Designing an antibody Fv against a Mesorhizobium ABC transporter substrate-binding protein

This site mixes charged and greasy chemistry. Two neighbouring glutamates sit on a helix among hydrophobic side chains, with an arginine on a nearby loop, so a binder must cover nonpolar surface without leaving buried charges unpaired. The target is a substrate-binding protein of an ABC transporter from an unclassified Mesorhizobium, possibly just one domain of it. All structures and changes in binding here are computed, not measured.

Target sequence: MRLVQETAAAIAQIRAQFSGRADQPLAVVSMFDDRHVRVYGKGSLFQDVLDRLSLTNAWTAPTDSWGFSMLGIEELVAIGEARVISLDPIPPHVKIRIDQSSLWANLPCVKAGNVRTIPPVWPFGGLAAATRFATFLARA

Starting Fv: VH: QVKLVQSGAEVKKPGASVKVSCKASGYTFEKAFFAWVRQAPGQGLEWIGEIIYHYDFINYAQKFQGRATMTADTSTSTVYMELSSLRSEDTAVYYCARKEVGQYSPEVWGQGTTVTVSS VL: DIQMTQSPSSLSASVGDRVTITCQASQDISVFVNWYQQKPGKAPKLLIYYANKLTSGVPSRFSGSGSGTDYTFTISSLQPEDIATYYCQQKYSLERTFGGGTKVEIK

The prefixes H: and L: mark the binder's heavy and light chains, and target residues have none. Numbering is sequential along each chain, not an antibody scheme. Each variant is compared with the parent sequence, the best design so far.

At the start, H:F33 lies against the helical glutamates E74 and E75, while L:R96 pairs with E74 and H:K99 with E75. CDR-H2 covers V77, L103 and P108, and the light chain reaches R35, H36 and M70.

For this binder, L:K91R is predicted to be roughly binding-neutral. The CDR-L3 lysine makes a backbone hydrogen bond to R35, whereas arginine finds no steady partner and the pose shifts. That bond seems dispensable, and the parent sequence stays.

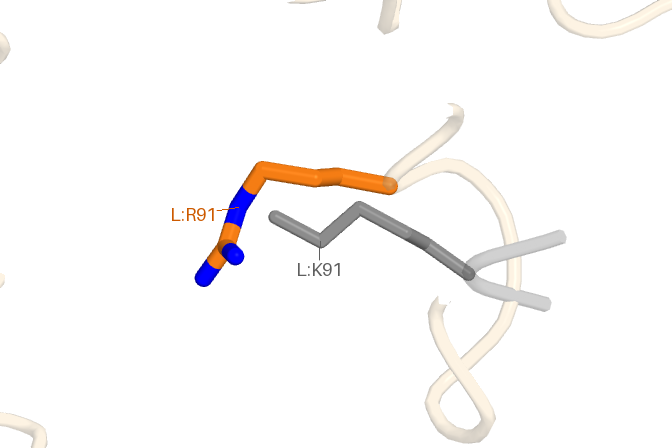
L:K91R, with no target residue near enough to draw; close-ups show old side chains in gray, new ones in orange and target residues in blue. In every panel, a dashed line is a polar contact in that particular model; only those that persist from model to model count as bonds in the text.

What H:S105G/L:S93D does to predicted binding is strengthen it. Position H:105 in CDR-H3 makes no steady contact either way, and L:93 in CDR-L3 only grazes R35 before and after. An acid near that arginine could be favorable, and glycine could relax its loop, but the pose shifts and neither mutation can be credited alone. Both are carried forward.

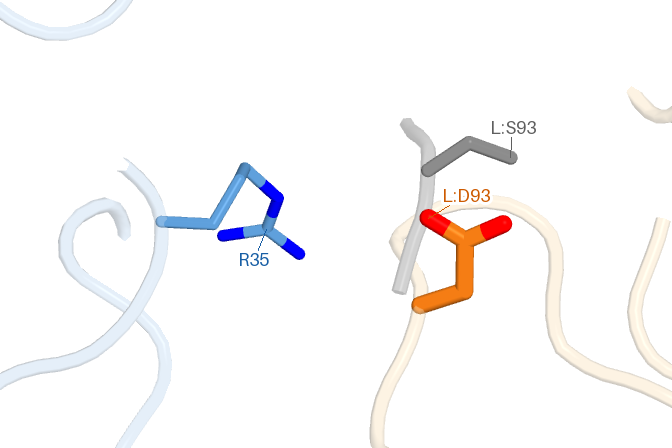
L:S93D beside target R35.

Predicted affinity following H:I52F/L:N52D turns out higher. In CDR-H2, phenylalanine rests on V77 as isoleucine did, while H:F33 and H:F57 gain contact with V77 and H:Y55 reaches G80. Position L:52 in CDR-L2 stays off the target. A tighter aromatic cluster is a plausible cause, though the mutations are not separated. Both join the parent sequence, in which L:D93 now forms a salt bridge with R35.

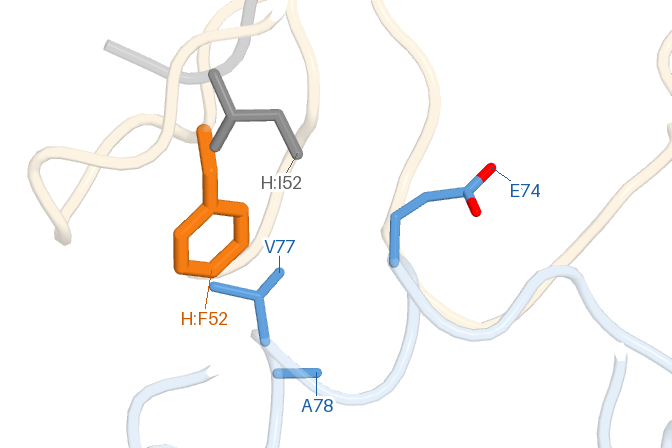
H:I52F with target E74, V77 and A78.

In the model, H:G102A/L:D93N hinders binding. Alanine keeps the CDR-H3 glycine's backbone hydrogen bond to E75 and adds contact with W59, but H:K99 loses its salt bridge to E75. Neutral asparagine also gives up the bridge to R35. Either loss could contribute.

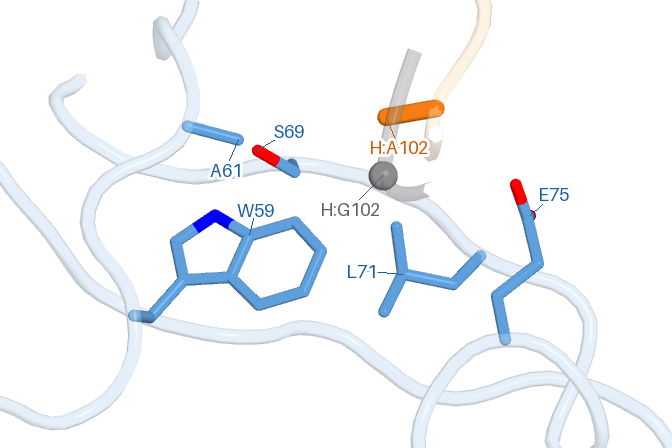
H:G102A with target W59, A61, S69, L71 and E75.

H:Y55R/H:G102K is predicted to weaken binding greatly. The CDR-H2 tyrosine covers V77, G80 and P108, a nonpolar patch on which arginine finds no hold. Lysine merely brushes the surface around A61 and A78, and both the backbone bond and the H:K99 bridge to E75 disappear. Added positive charge evidently does not suffice, even near glutamates.

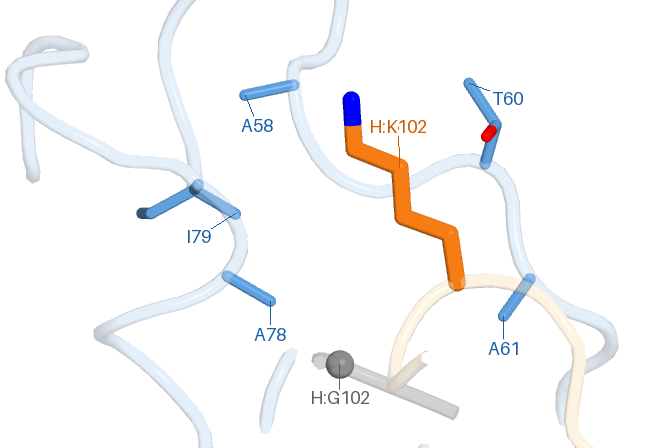
H:G102K with target A58, T60, A61, A78 and I79, the old binder laid onto the new pose.

Computed affinity following H:F33L/H:E100Y turns out much lower. The CDR-H1 phenylalanine spans E74, E75 and V77, but leucine holds none of them. At H:100, tyrosine grazes E75 as glutamate did, and brushes A61 and P62. The pose shifts and CDR-H2 loses contacts, suggesting that the flat ring helps seat the heavy chain.

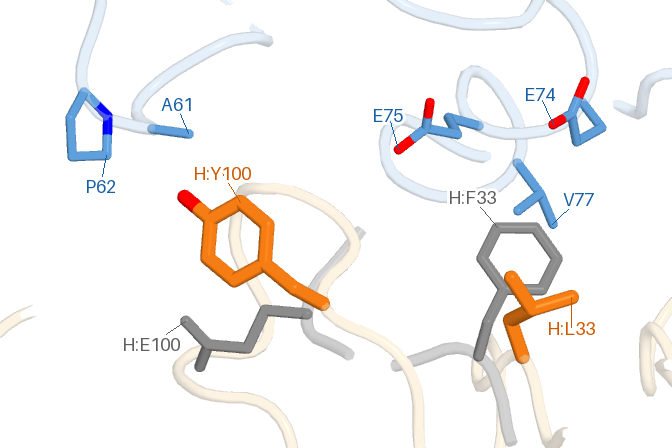
H:F33L and H:E100Y with target A61, P62, E74, E75 and V77.

L:I29V/L:D93S is predicted to be about binding-neutral. Position L:29 in CDR-L1 is off the target with either residue. Serine exchanges the salt bridge to R35 for a backbone hydrogen bond, so that charge pair appears replaceable. The parent sequence is kept.

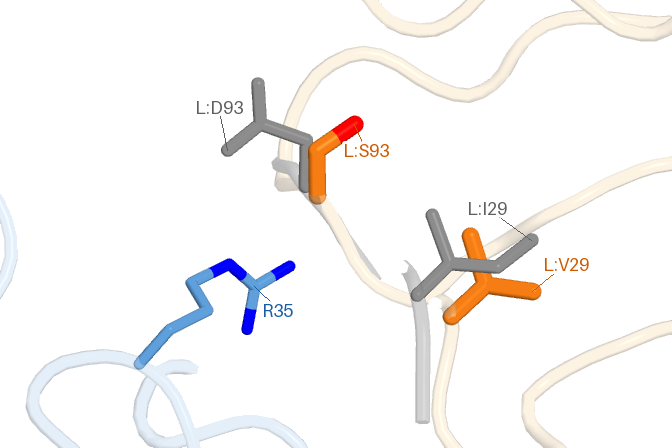
L:D93S and L:I29V with target R35.

What H:Q103G does to modelled binding is leave it much as is. The CDR-H3 glutamine's contact with P62 goes, as do the contacts of H:Y104 with L71 and the G72 backbone. These seem to matter little, a useful caution when they vanish in other variants. The mutation is not retained.

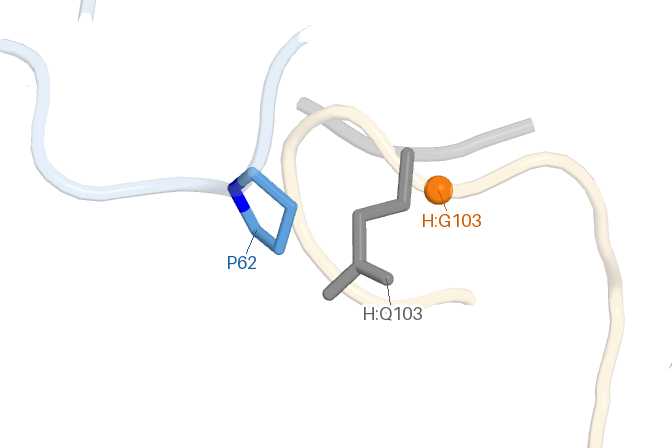
H:Q103G beside target P62.

Predicted affinity following L:F32Y turns out lower. The CDR-L1 phenylalanine touches H36 and M70, while tyrosine keeps only H36, and L:Y92 loses a hydrogen bond to D33. The added hydroxyl probably fits poorly here and moves the ring off the methionine.

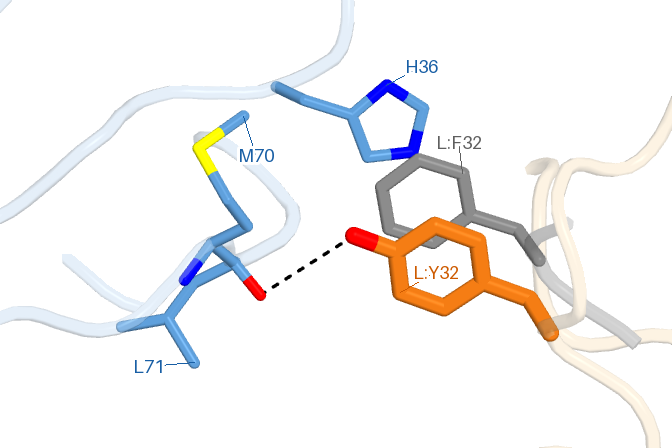
L:F32Y with target H36, M70 and L71.

For this binder, H:F57L/H:K99S is predicted to hinder binding severely. The CDR-H2 phenylalanine reaches E74, V77, L103, N106 and L107, and the smaller leucine retains only the first two. Serine cannot replace the lysine's salt bridge to E75. Nonpolar coverage and charge pairing are lost together, so their shares are unknown.

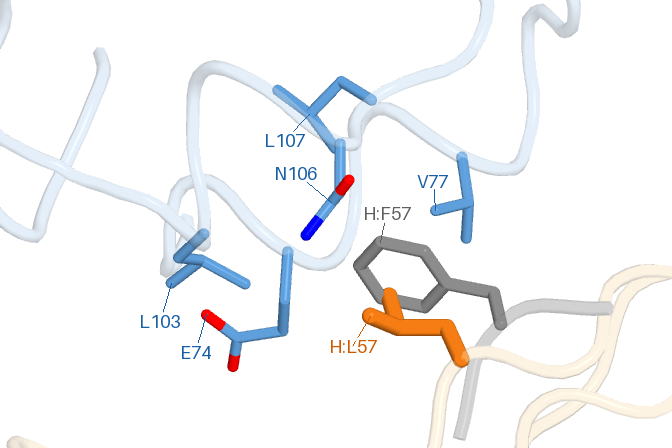
H:F57L with target E74, V77, L103, N106 and L107.

L:F32W/L:R96Y leaves computed binding about as it is. Tryptophan holds H36 and M70 and adds L71. In CDR-L3, tyrosine replaces the arginine's salt bridge to E74 with a hydrogen bond, while H:F57 slips off L103 and L107. Both mutations may be tolerated, or their effects may cancel. Neither is kept.

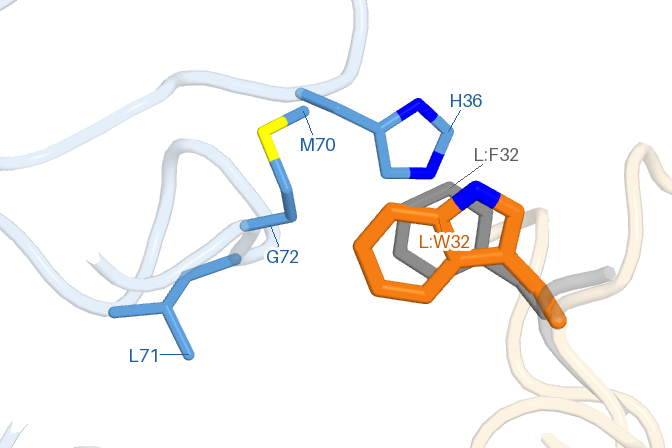
L:F32W with target H36, M70, L71 and G72.

Predicted affinity following H:F33L/L:F32L turns out far lower. Leucine at H:33 again loses E74, E75 and V77, and the pose shifts. Leucine at L:32 keeps M70 but not H36. An aliphatic side chain seems a poor substitute for a ring, although the two positions are not tested separately.

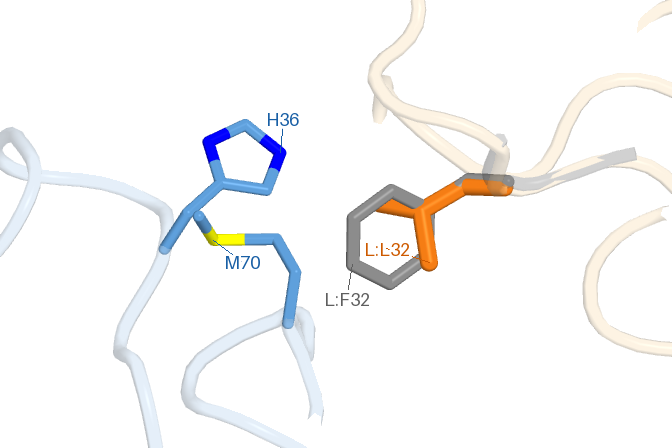
L:F32L with target H36 and M70, the old binder laid onto the new pose.

In the model, H:F33K/H:G102Y hinders binding strongly. Lysine forms salt bridges with both E74 and E75 but gives up the ring's contact with V77. Tyrosine leans on A78 and lacks the glycine's backbone bond to E75. The pose shifts and H:K99 loses its bridge, so the new charge pairs apparently cannot repay the disruption.

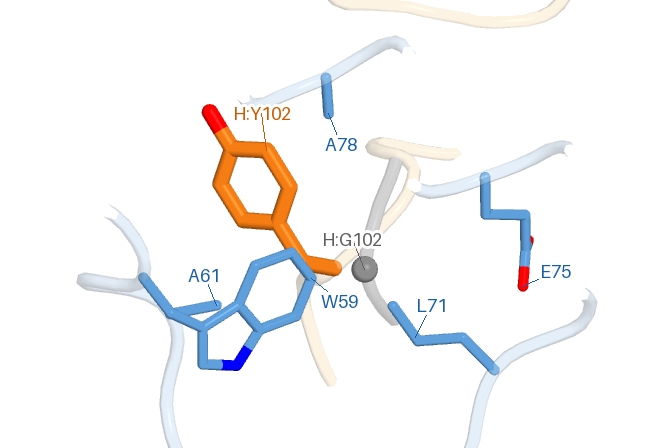
H:G102Y with target W59, A61, L71, E75 and A78.

What H:K99Y/L:F32H does to predicted binding is weaken it sharply. Tyrosine only grazes E75, where lysine made a salt bridge, and the smaller, more polar histidine keeps H36 but loses M70. L:K91 picks up E75, yet this does not rescue the variant.

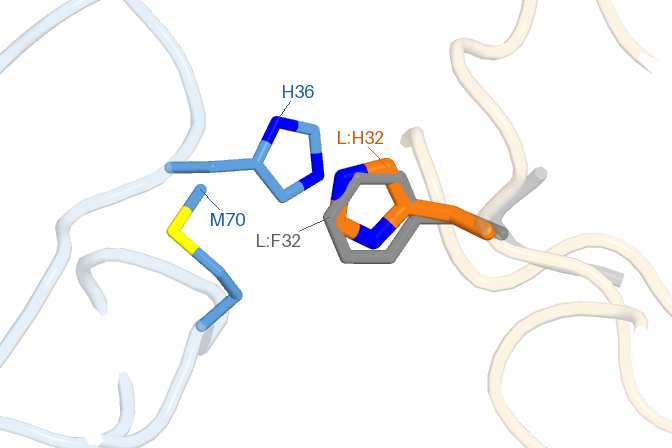
L:F32H with target H36 and M70.

Computed affinity following H:G102W turns out lower. Tryptophan touches W59, A61, L71, A78 and I79, but the backbone bond to E75 is lost, and L:K91 displaces H:K99 as that glutamate's partner. Every replacement of this glycine comes with loss of the H:K99 bridge, suggesting that a side chain here disturbs how CDR-H3 meets E75.

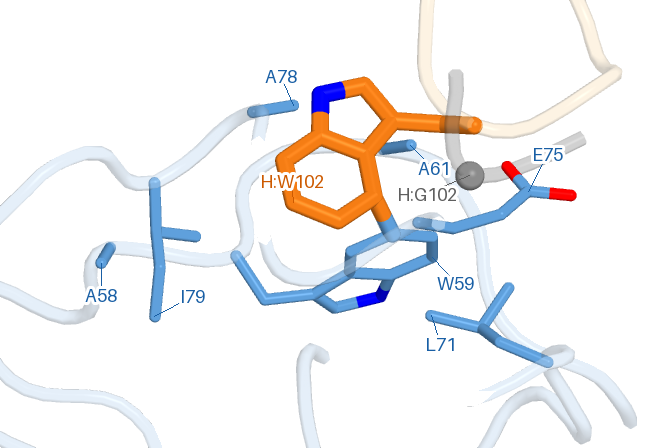
H:G102W with target A58, W59, A61, L71, E75, A78 and I79.

For this binder, L:R96W is predicted to help binding. The arginine's salt bridge to E74 goes, and tryptophan makes no steady target contact. However, L:K91 takes over E74, and H:Y104 trades its hydrogen bond to the G72 backbone for one to the M70 backbone. The benefit is presumably indirect, since the new side chain's contacts do not explain it. The mutation is kept.

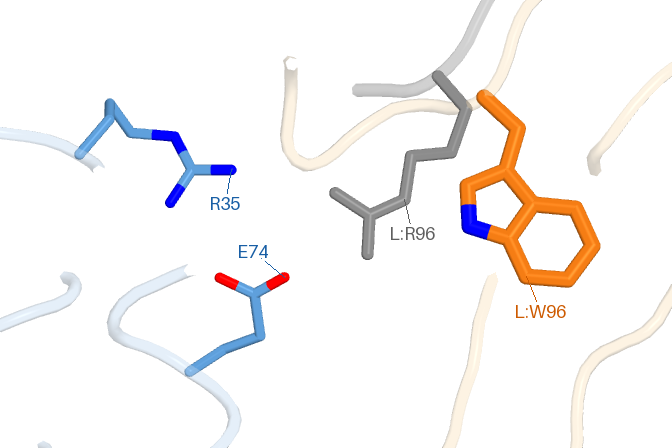
L:R96W with target R35 and E74.

This variant is the best overall, carrying H:I52F/H:S105G/L:N52D/L:S93D/L:R96W. Its interface is confidently modelled, and it is predicted to bind far better than the starting Fv.

Final Fv: VH: QVKLVQSGAEVKKPGASVKVSCKASGYTFEKAFFAWVRQAPGQGLEWIGEIFYHYDFINYAQKFQGRATMTADTSTSTVYMELSSLRSEDTAVYYCARKEVGQYGPEVWGQGTTVTVSS VL: DIQMTQSPSSLSASVGDRVTITCQASQDISVFVNWYQQKPGKAPKLLIYYADKLTSGVPSRFSGSGSGTDYTFTISSLQPEDIATYYCQQKYDLEWTFGGGTKVEIK

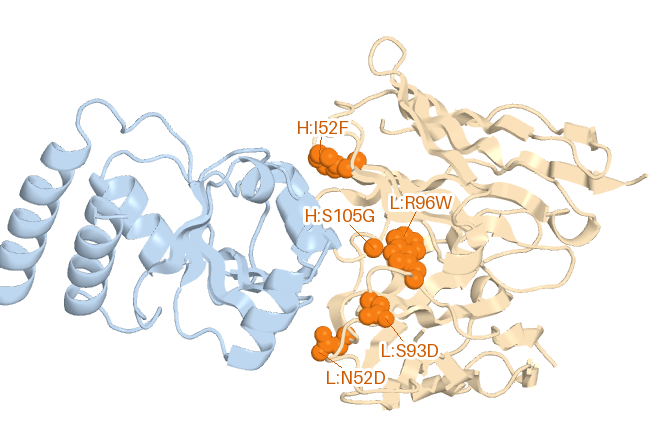
The final complex, with the target pale blue, the binder pale orange and side chains that differ from the start as orange spheres.

The predictions favor aromatic rings around the target's V77: phenylalanine at H:33, H:52 and H:57 and tyrosine at H:55, together extending from the glutamates to L103, L107 and P108. They favor lysine at H:99 to pair with E75, supported by glycine at H:102, and a large nonpolar ring at L:32 that touches both H36 and M70. E74 keeps a partner in the best design, but L:K91 can supply it, with tryptophan at L:96. Positions L:93 and H:103 appear more forgiving. The predictions argue against shrinking the heavy-chain rings or swapping them for charges, removing H:K99, placing tyrosine or histidine at L:32, and adding a side chain at H:102, even one that touches more of the target.